Interviewer: The target is a transglycosylase SLT domain-containing protein from the Parcubacteria group: MKVVEITSVASVEEAIAAEAKAEGVSPTLAKSIAFCESTNRQYIANGQVLRGKKNPADVGLFQINEKYHLEKSRELGFDIYTSEGNIGYAMWLLKNEGSRHWNPSRRCWQA

The starting nanobody, numbered sequentially along its chain, is: EVQVVESGGGLVQPGGSLRLSCAASGFSFSTGRVRVGWYRQAPGNQHERVAIISSGYFTKYPDSVKGRFTISRDNAKNTGYLQMNSLKSEDTAVYYCATTRLGPDLIIKEYWGQGTQVTVSS

The predicted pose of the binder on its target:
């Protein structure tokens, strides 16, 4: 008859942990990568998406490279320019392709 | 307009089987990252999760039901399922289907059905 809706607001760290757990990906690993890649930031102060200093194509929380990933992320229904989409696509990558996309920052998140 | 409706509960003898269904409408399993879970609540207890399946088909079960319960989903029918085999009296509970999605602004939405009674008794 009636559905029960529960709505909650997650912090970035909580959302990463929850999505990682739901997909069978290590929450500790996922949180470490996001911290190392962006210090848990999707946006900069003016509201625009965070981009990498060395490579401006690297986008958001997980520094997802839009040149290599935008088409696939859209096929899967993830908007990498949003917090939830960046997290979701990163979990898909970790599950299906492992951590290799973040090898350049491995010294940070694997320590 | 969102609905989550469980069905398939009933009375069954120990060792029997039941298949529960979780029919959803008002949103699509195929869009976004919808997770489907089955939970149960016996009188005097809190909800216990007995199965979860992710959009990527990752499944997880507690030891109490592992090997006996199987969760599945049919995204084309917008429906989740729980196959329960080798039922025991301690499986007697109201069984709920819940769906969970992480959405814009990191808002998590969960939709719970009304539950279906499963009774395992001689």
């Amino acid at each position: 008859m009636k559905v029960v809706e529960i709505t909650s607001v997650a912090s970035v760290e909580e959302a990463i942990a929850a999505e990682a757990k739901a997909e069978g990906v290590s929450p500790t690993l996922a949180k470490s990568i996001a911290f190392c890649e962006s210090t848990n930031r999707q946006y900069i102060a003016n509201g625009q998406v965070l981009r990498g200093k060395k490579n401006p194509a690297d986008v958001g929380l997980f520094q997802i490279n839009e040149k290599y990933h935008l088409e696939k992320s859209r096929e899967l229904g993830f908007d990498i320019y949003t917090s939830e989409g960046n997290i979701g696509y990163a979990m898909w990558l970790l599950k299906n392709e492992g951590s290799r996309h973040w090898n350049p920052s491995r010294r940070c998140w694997q320590a | 307009e969102v609905q989550v409706v469980e069905s398939g509960g009933g009375l069954v003898q120990p060792g029997g089987s039941l298949r529960l269904s979780c029919a959803a409408s008002g949103f699509s399993f195929s869009t976004g990252r919808v997770r489907v879970g089955w939970y149960r609540q016996a009188p005097g207890n809190q909800h216990e999760r007995v199965a979860i399946i992710s959009s990527g088909y990752f499944t997880k079960y507690p030891d109490s039901v592992k090997g006996r319960f199987t969760i599945s989903r049919d995204n084309a029918k917008n429906t989740g399922y729980l196959q329960m085999n080798s039922l025991k009296s301690e499986d007697t509970a109201v069984y709920y289907c819940a769906t969970t999605r992480l959405g814009p602004d990191l808002i998590i939405k969960e939709y719970w059905g009304q539950g279906t009674q499963v009774t395992v008794s001689s």

Designer: All structures and outcomes here are predictions, untested by experiment.

Interviewer: What does K109V in CDR3 do?

Designer: Predicted binding is greatly reduced against the start, our reference. Lys109 forms a salt bridge with target Glu5, and with valine the nanobody cannot be placed reliably. That charge pair probably matters.

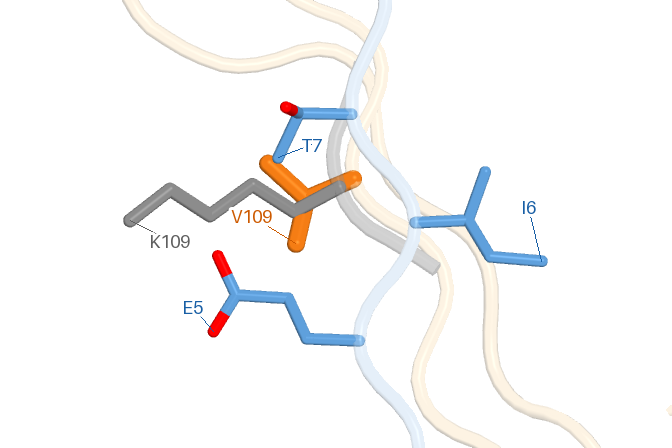
K109V beside target Glu5, Ile6 and Thr7, with the old side chain gray, the new one orange and target residues blue. Throughout, dashed lines are the polar contacts of just the one model drawn; only those that persist from model to model count as bonds in the text.

Interviewer: And G103K/P104V, in the same loop?

Designer: Computed binding goes down sharply. Both original residues only graze target Glu84, yet the variant has no dependable pose. Glycine and proline may shape the loop, though their effects cannot be separated here.

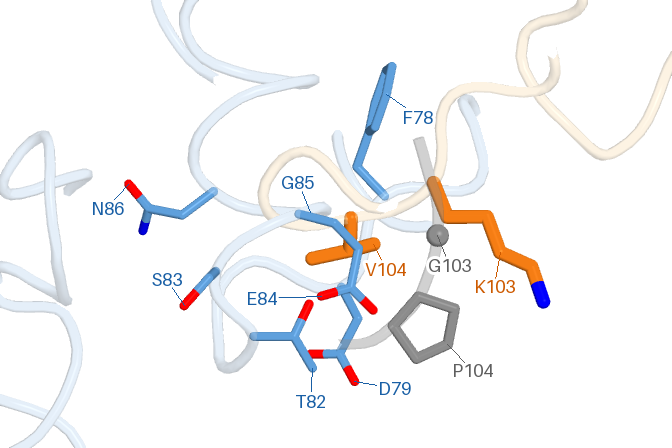
G103K/P104V laid onto the reference pose, near target Phe78, Ser83 and Glu84.

Interviewer: What about Y111S, further along CDR3?

Designer: Predicted binding is essentially unchanged. Tyr111 rests against target Val3 and Glu5, whereas serine hydrogen-bonds to Glu5. Binder Arg101 also gains a salt bridge there, so polar contacts may offset the lost packing.

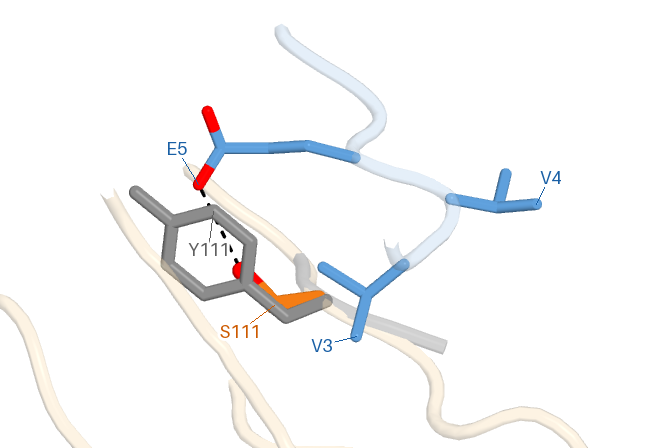
Y111S beside target Val3, Val4 and Glu5.

Interviewer: How does G103M fare?

Designer: Computed binding stays about level. Methionine, like glycine, hardly reaches target Glu84. Binder Lys109 gains contact with target Thr7 while binder Leu106 loses target Ala15. Glycine is apparently not essential here.

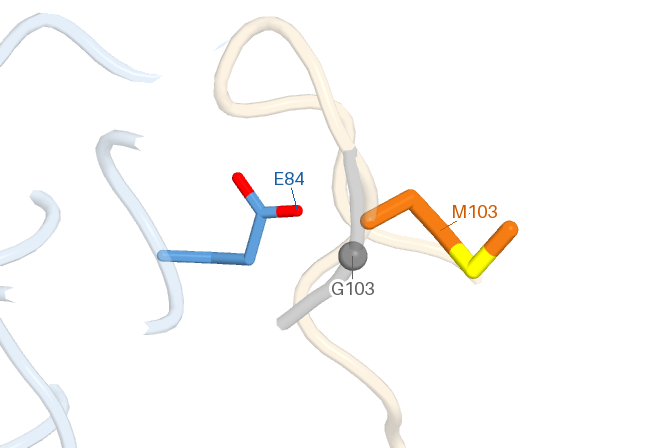
G103M beside target Glu84.

Interviewer: What happens with S54F in CDR2?

Designer: It is a poorer predicted binder. Ser54 hydrogen-bonds to target Glu23; phenylalanine instead leans on target Ala22, which binder Arg35 stops touching. The ring seems a poor exchange for a small hydroxyl beside an acid.

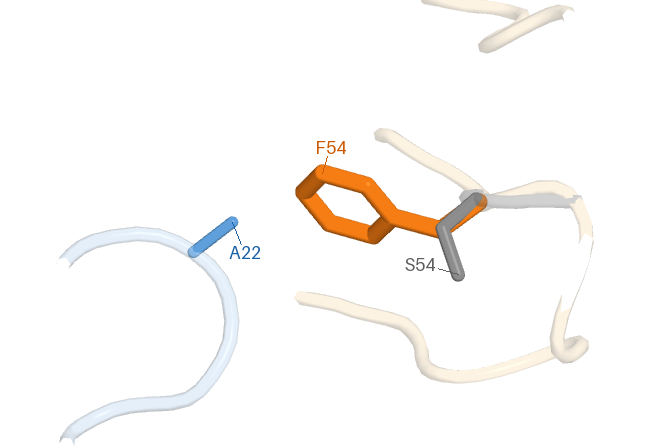
S54F near target Ala22, with the old binder laid onto the new pose.

Interviewer: And nearby G56Y?

Designer: The calculation shows no clear preference. Gly56 only brushes target Glu23, while tyrosine hydrogen-bonds to it and lies against target Trp92. The added contacts bring no evident benefit, so the start remains the reference.

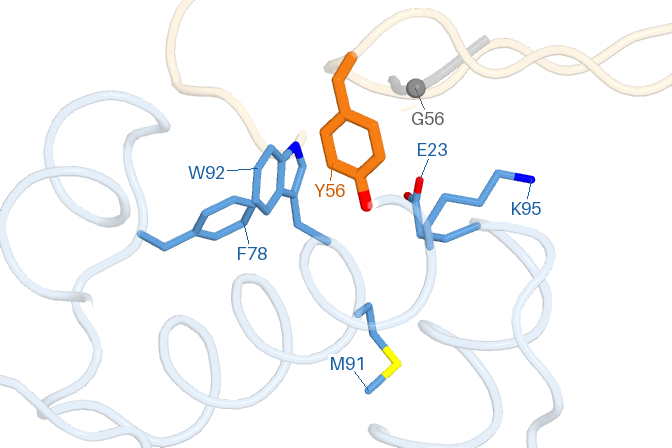
G56Y among target Glu23, Phe78, Met91, Trp92 and Lys95.

Interviewer: Back in CDR3, what about I108A?

Designer: Predicted binding falls steeply, with no reliable pose. Ile108 pairs its backbone with target Ser8 and its side chain covers target Ala10. Alanine could make the same backbone bond, so the missing bulk, or isoleucine's preference for strands, probably matters.

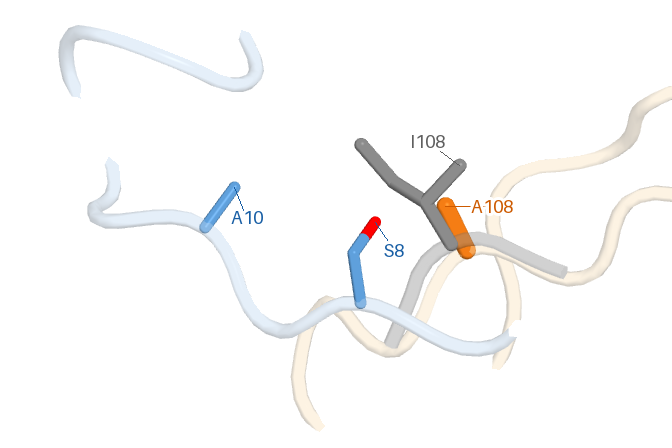
I108A beside target Ser8 and Ala10.

Interviewer: What does L106Y do?

Designer: It is strongly disfavored by the calculation. Leu106 in CDR3 makes a backbone bond with target Ala10 and nestles among Ala10, Val12, Ala15, Ser83 and Glu84. Tyrosine yields no convincing complex, perhaps because it is too large for this partly hydrophobic hollow.

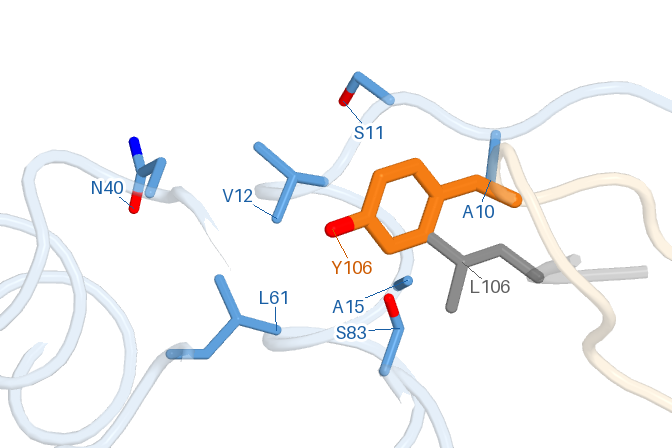
L106Y among target Ala10, Val12, Ala15 and Ser83.

Interviewer: And G103N?

Designer: Computed binding goes down. Asparagine still only skims target Glu84. Binder Leu102 loses target Ala15, while binder Arg33 gains salt bridges to target Glu19 and Glu84. These shifts don't clearly explain why it fares worse than methionine.

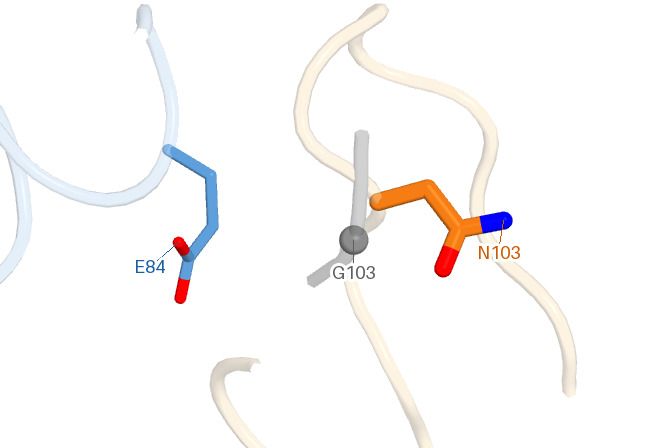
G103N beside target Glu84.

Interviewer: How about L102K/Y111K, both in CDR3?

Designer: This is a much poorer predicted binder, with no trustworthy pose. Leu102 normally sits against target Ala15, Glu19 and Glu84, and Tyr111 against target Val3 and Glu5. Nearby acids evidently don't guarantee that lysine fits. Since position 111 tolerates serine, I suspect L102K, but no variant isolates it.

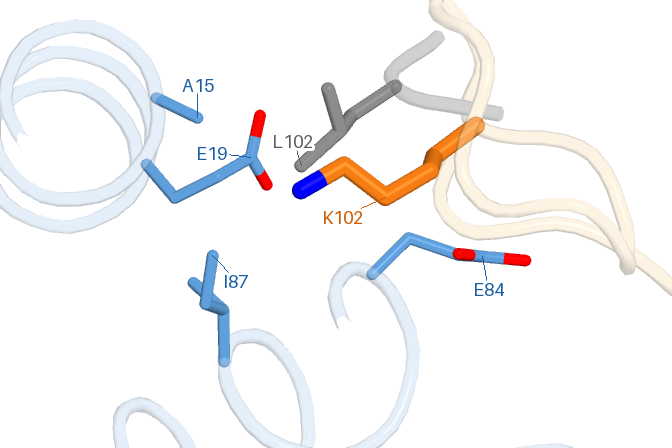
L102K laid onto the reference pose, near target Ala15, Glu19, Glu84 and Ile87.

Interviewer: What comes of R35Y/I108Q?

Designer: Predicted binding is greatly reduced, and the placement becomes uncertain. The edits remove both the salt bridge from CDR1's Arg35 to target Glu19 and the isoleucine covering target Ala10. Either loss could be responsible.

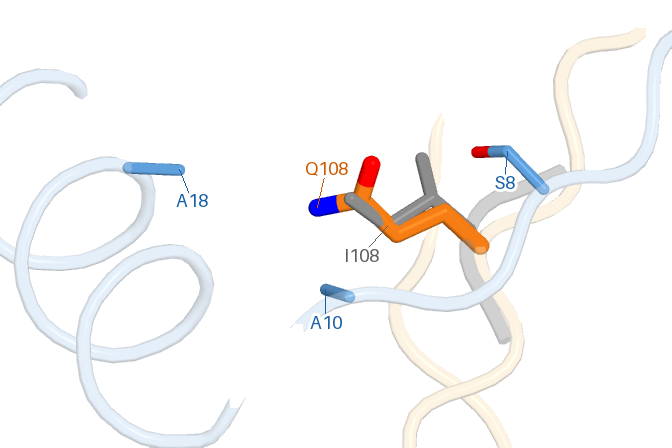
I108Q near target Ser8, Ala10 and Ala18.

Interviewer: And Y57G/K109V?

Designer: The calculation strongly disfavors it and finds no reliable pose. Tyr57 in CDR2 has no consistent target contact. K109V alone, which removes the bridge to target Glu5, already causes a large drop, so this says little about Y57G.

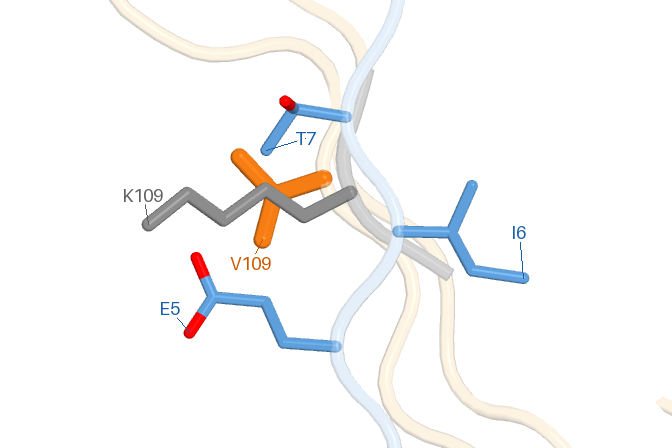
K109V beside target Glu5, Ile6 and Thr7.

Interviewer: What does F58T do in CDR2?

Designer: Predicted binding is improved, and this variant becomes the reference. Phe58 lies across target Ala22, Glu23 and Gly24. Threonine hydrogen-bonds to target Glu23 and Lys95, while binder Gly56 and Lys60 gain bonds to target Glu23 and Lys21, respectively. A smaller residue may let CDR2 settle against the helix end.

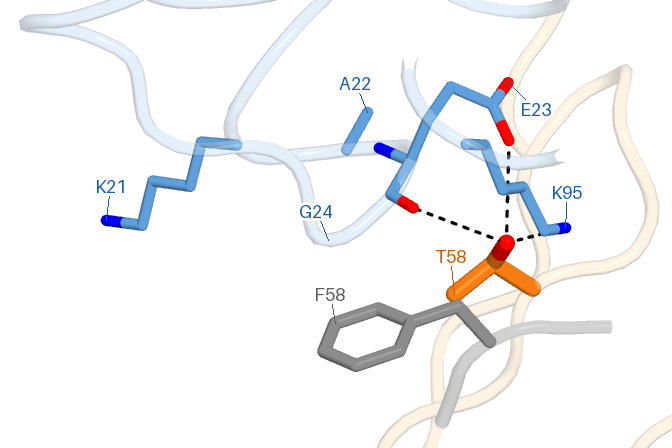
F58T near target Lys21, Ala22, Glu23, Gly24 and Lys95.

Interviewer: On that background, what about S54Y?

Designer: Computed binding drops. Tyrosine bonds to the backbone of target Ala22 but gives up serine's bond to Glu23, and binder Gly56 and Thr58 lose bonds to Glu23 too. As with phenylalanine, a ring here seems to disturb its neighbors.

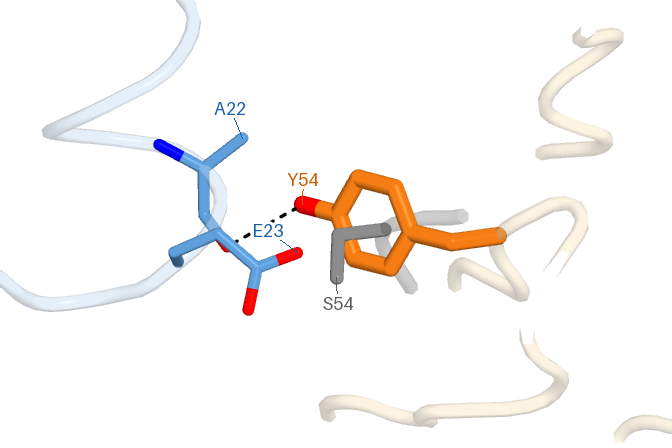
S54Y beside target Ala22 and Glu23.

Interviewer: And L106R?

Designer: It is a far poorer predicted binder. Arginine keeps the backbone bond to target Ala10 and still touches Val12, but no longer lies against Ser83. Together with the tyrosine result, this suggests the hollow prefers a compact hydrophobic side chain.

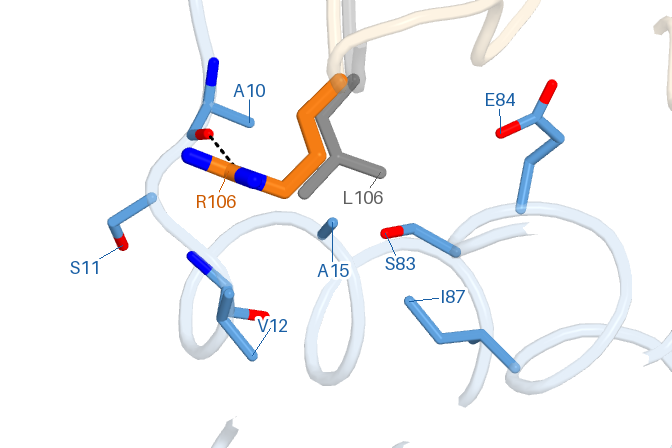
L106R among target Ala10, Ser11, Val12 and Ser83.

Interviewer: How does T58V compare?

Designer: Predicted binding is about the same, so threonine stays. Valine rests on target Glu23 without threonine's hydrogen bonds. Small size may therefore matter more than the hydroxyl, although new salt bridges from binder Arg33 to target Glu19 and Glu23 could be compensating.

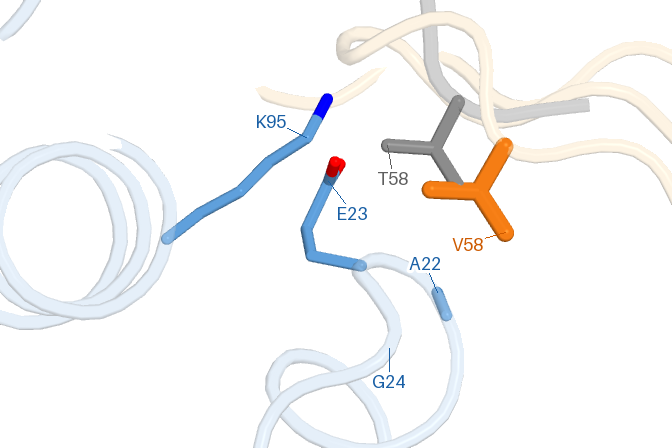
T58V near target Ala22, Glu23, Gly24 and Lys95.

Interviewer: What about R33L in CDR1?

Designer: Computed binding goes up, and R33L joins F58T in the reference. Arg33 touches target Glu19 and Phe78 and bonds to the backbone of Gly77. Leucine loses that bond but extends the packing to target Glu84 and Gly88. Despite the acids, this patch seems to reward a nonpolar fit.

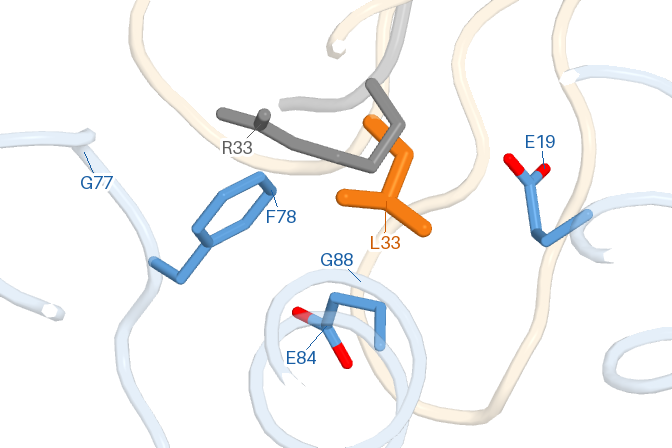
R33L among target Glu19, Gly77, Phe78, Glu84 and Gly88.

Interviewer: What does G56Y do on this reference?

Designer: Here it reduces predicted binding. Tyrosine bonds to target Glu19 and reaches Phe78, Gly88 and Trp92, but glycine's backbone bond to target Glu23 disappears, and binder Ser54 leaves target Ala22. The formerly neutral edit may now disrupt a better-seated loop.

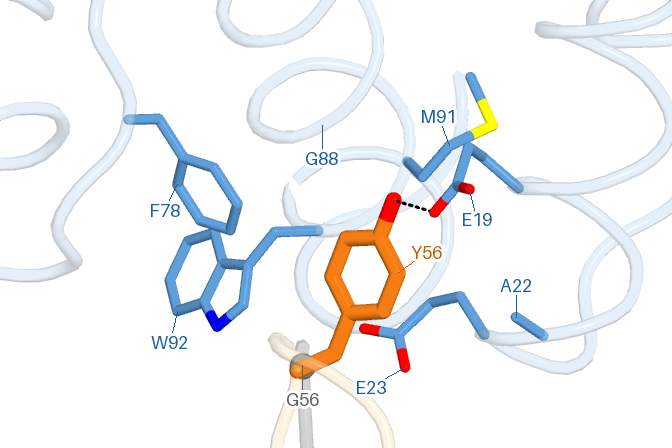
G56Y among target Glu19, Glu23, Phe78, Gly88 and Trp92.

Interviewer: And G56L/Y111W?

Designer: The pair is favored by the calculation and carried forward. Leu56 makes backbone bonds to target Glu23 and Lys95 while adding hydrophobic contact with Phe78, Met91 and Trp92. Trp111 keeps tyrosine's packing against target Val3 and Glu5 and adds a hydrogen bond to Glu5. Binder Ser55 also bonds to target Glu23. Neither edit can be credited alone.

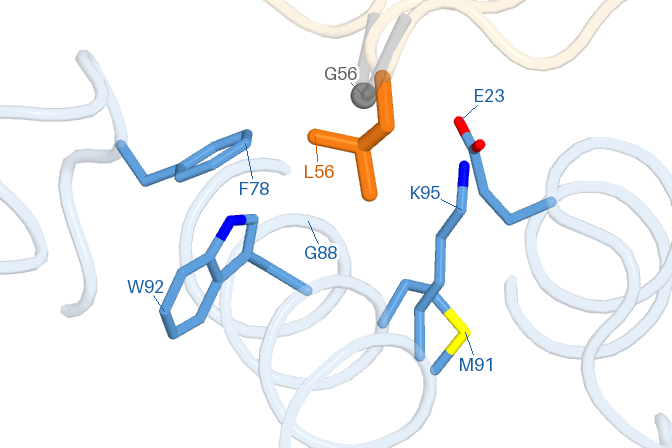
G56L among target Glu23, Phe78, Met91, Trp92 and Lys95.

Interviewer: Which design is best overall?

Designer: R33L/G56L/F58T/Y111W, a far better predicted binder than the start, with a confidently modelled interface: EVQVVESGGGLVQPGGSLRLSCAASGFSFSTGLVRVGWYRQAPGNQHERVAIISSLYTTKYPDSVKGRFTISRDNAKNTGYLQMNSLKSEDTAVYYCATTRLGPDLIIKEWWGQGTQVTVSS

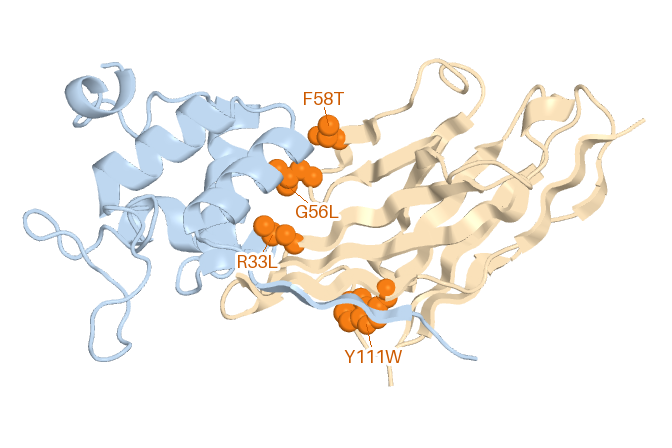
The final complex, with the target pale blue, the binder pale orange and side chains that differ from the start as orange spheres.

Interviewer: So what does this target want from a binder?

Designer: The predictions favor a strand that pairs binder residues 106, 108, 110 and 112 with the backbone of target Ala10, Ser8, Ile6 and Val4. Along it, they favor leucine at 106 for the hollow, isoleucine at 108, and lysine at 109 opposite target Glu5. Position 111 is more permissive.

Against the target's helices, they favor leucine at binder position 33, serine at 54 to bond with target Glu23, and a small branched residue at 58. The best design also packs Leu56 and Leu102 there, though neither is assessed alone. They disfavor aromatic rings at 54 and 58, tyrosine at 56 once Thr58 and Leu33 are present, tyrosine or arginine at 106, alanine at 108 and valine at 109.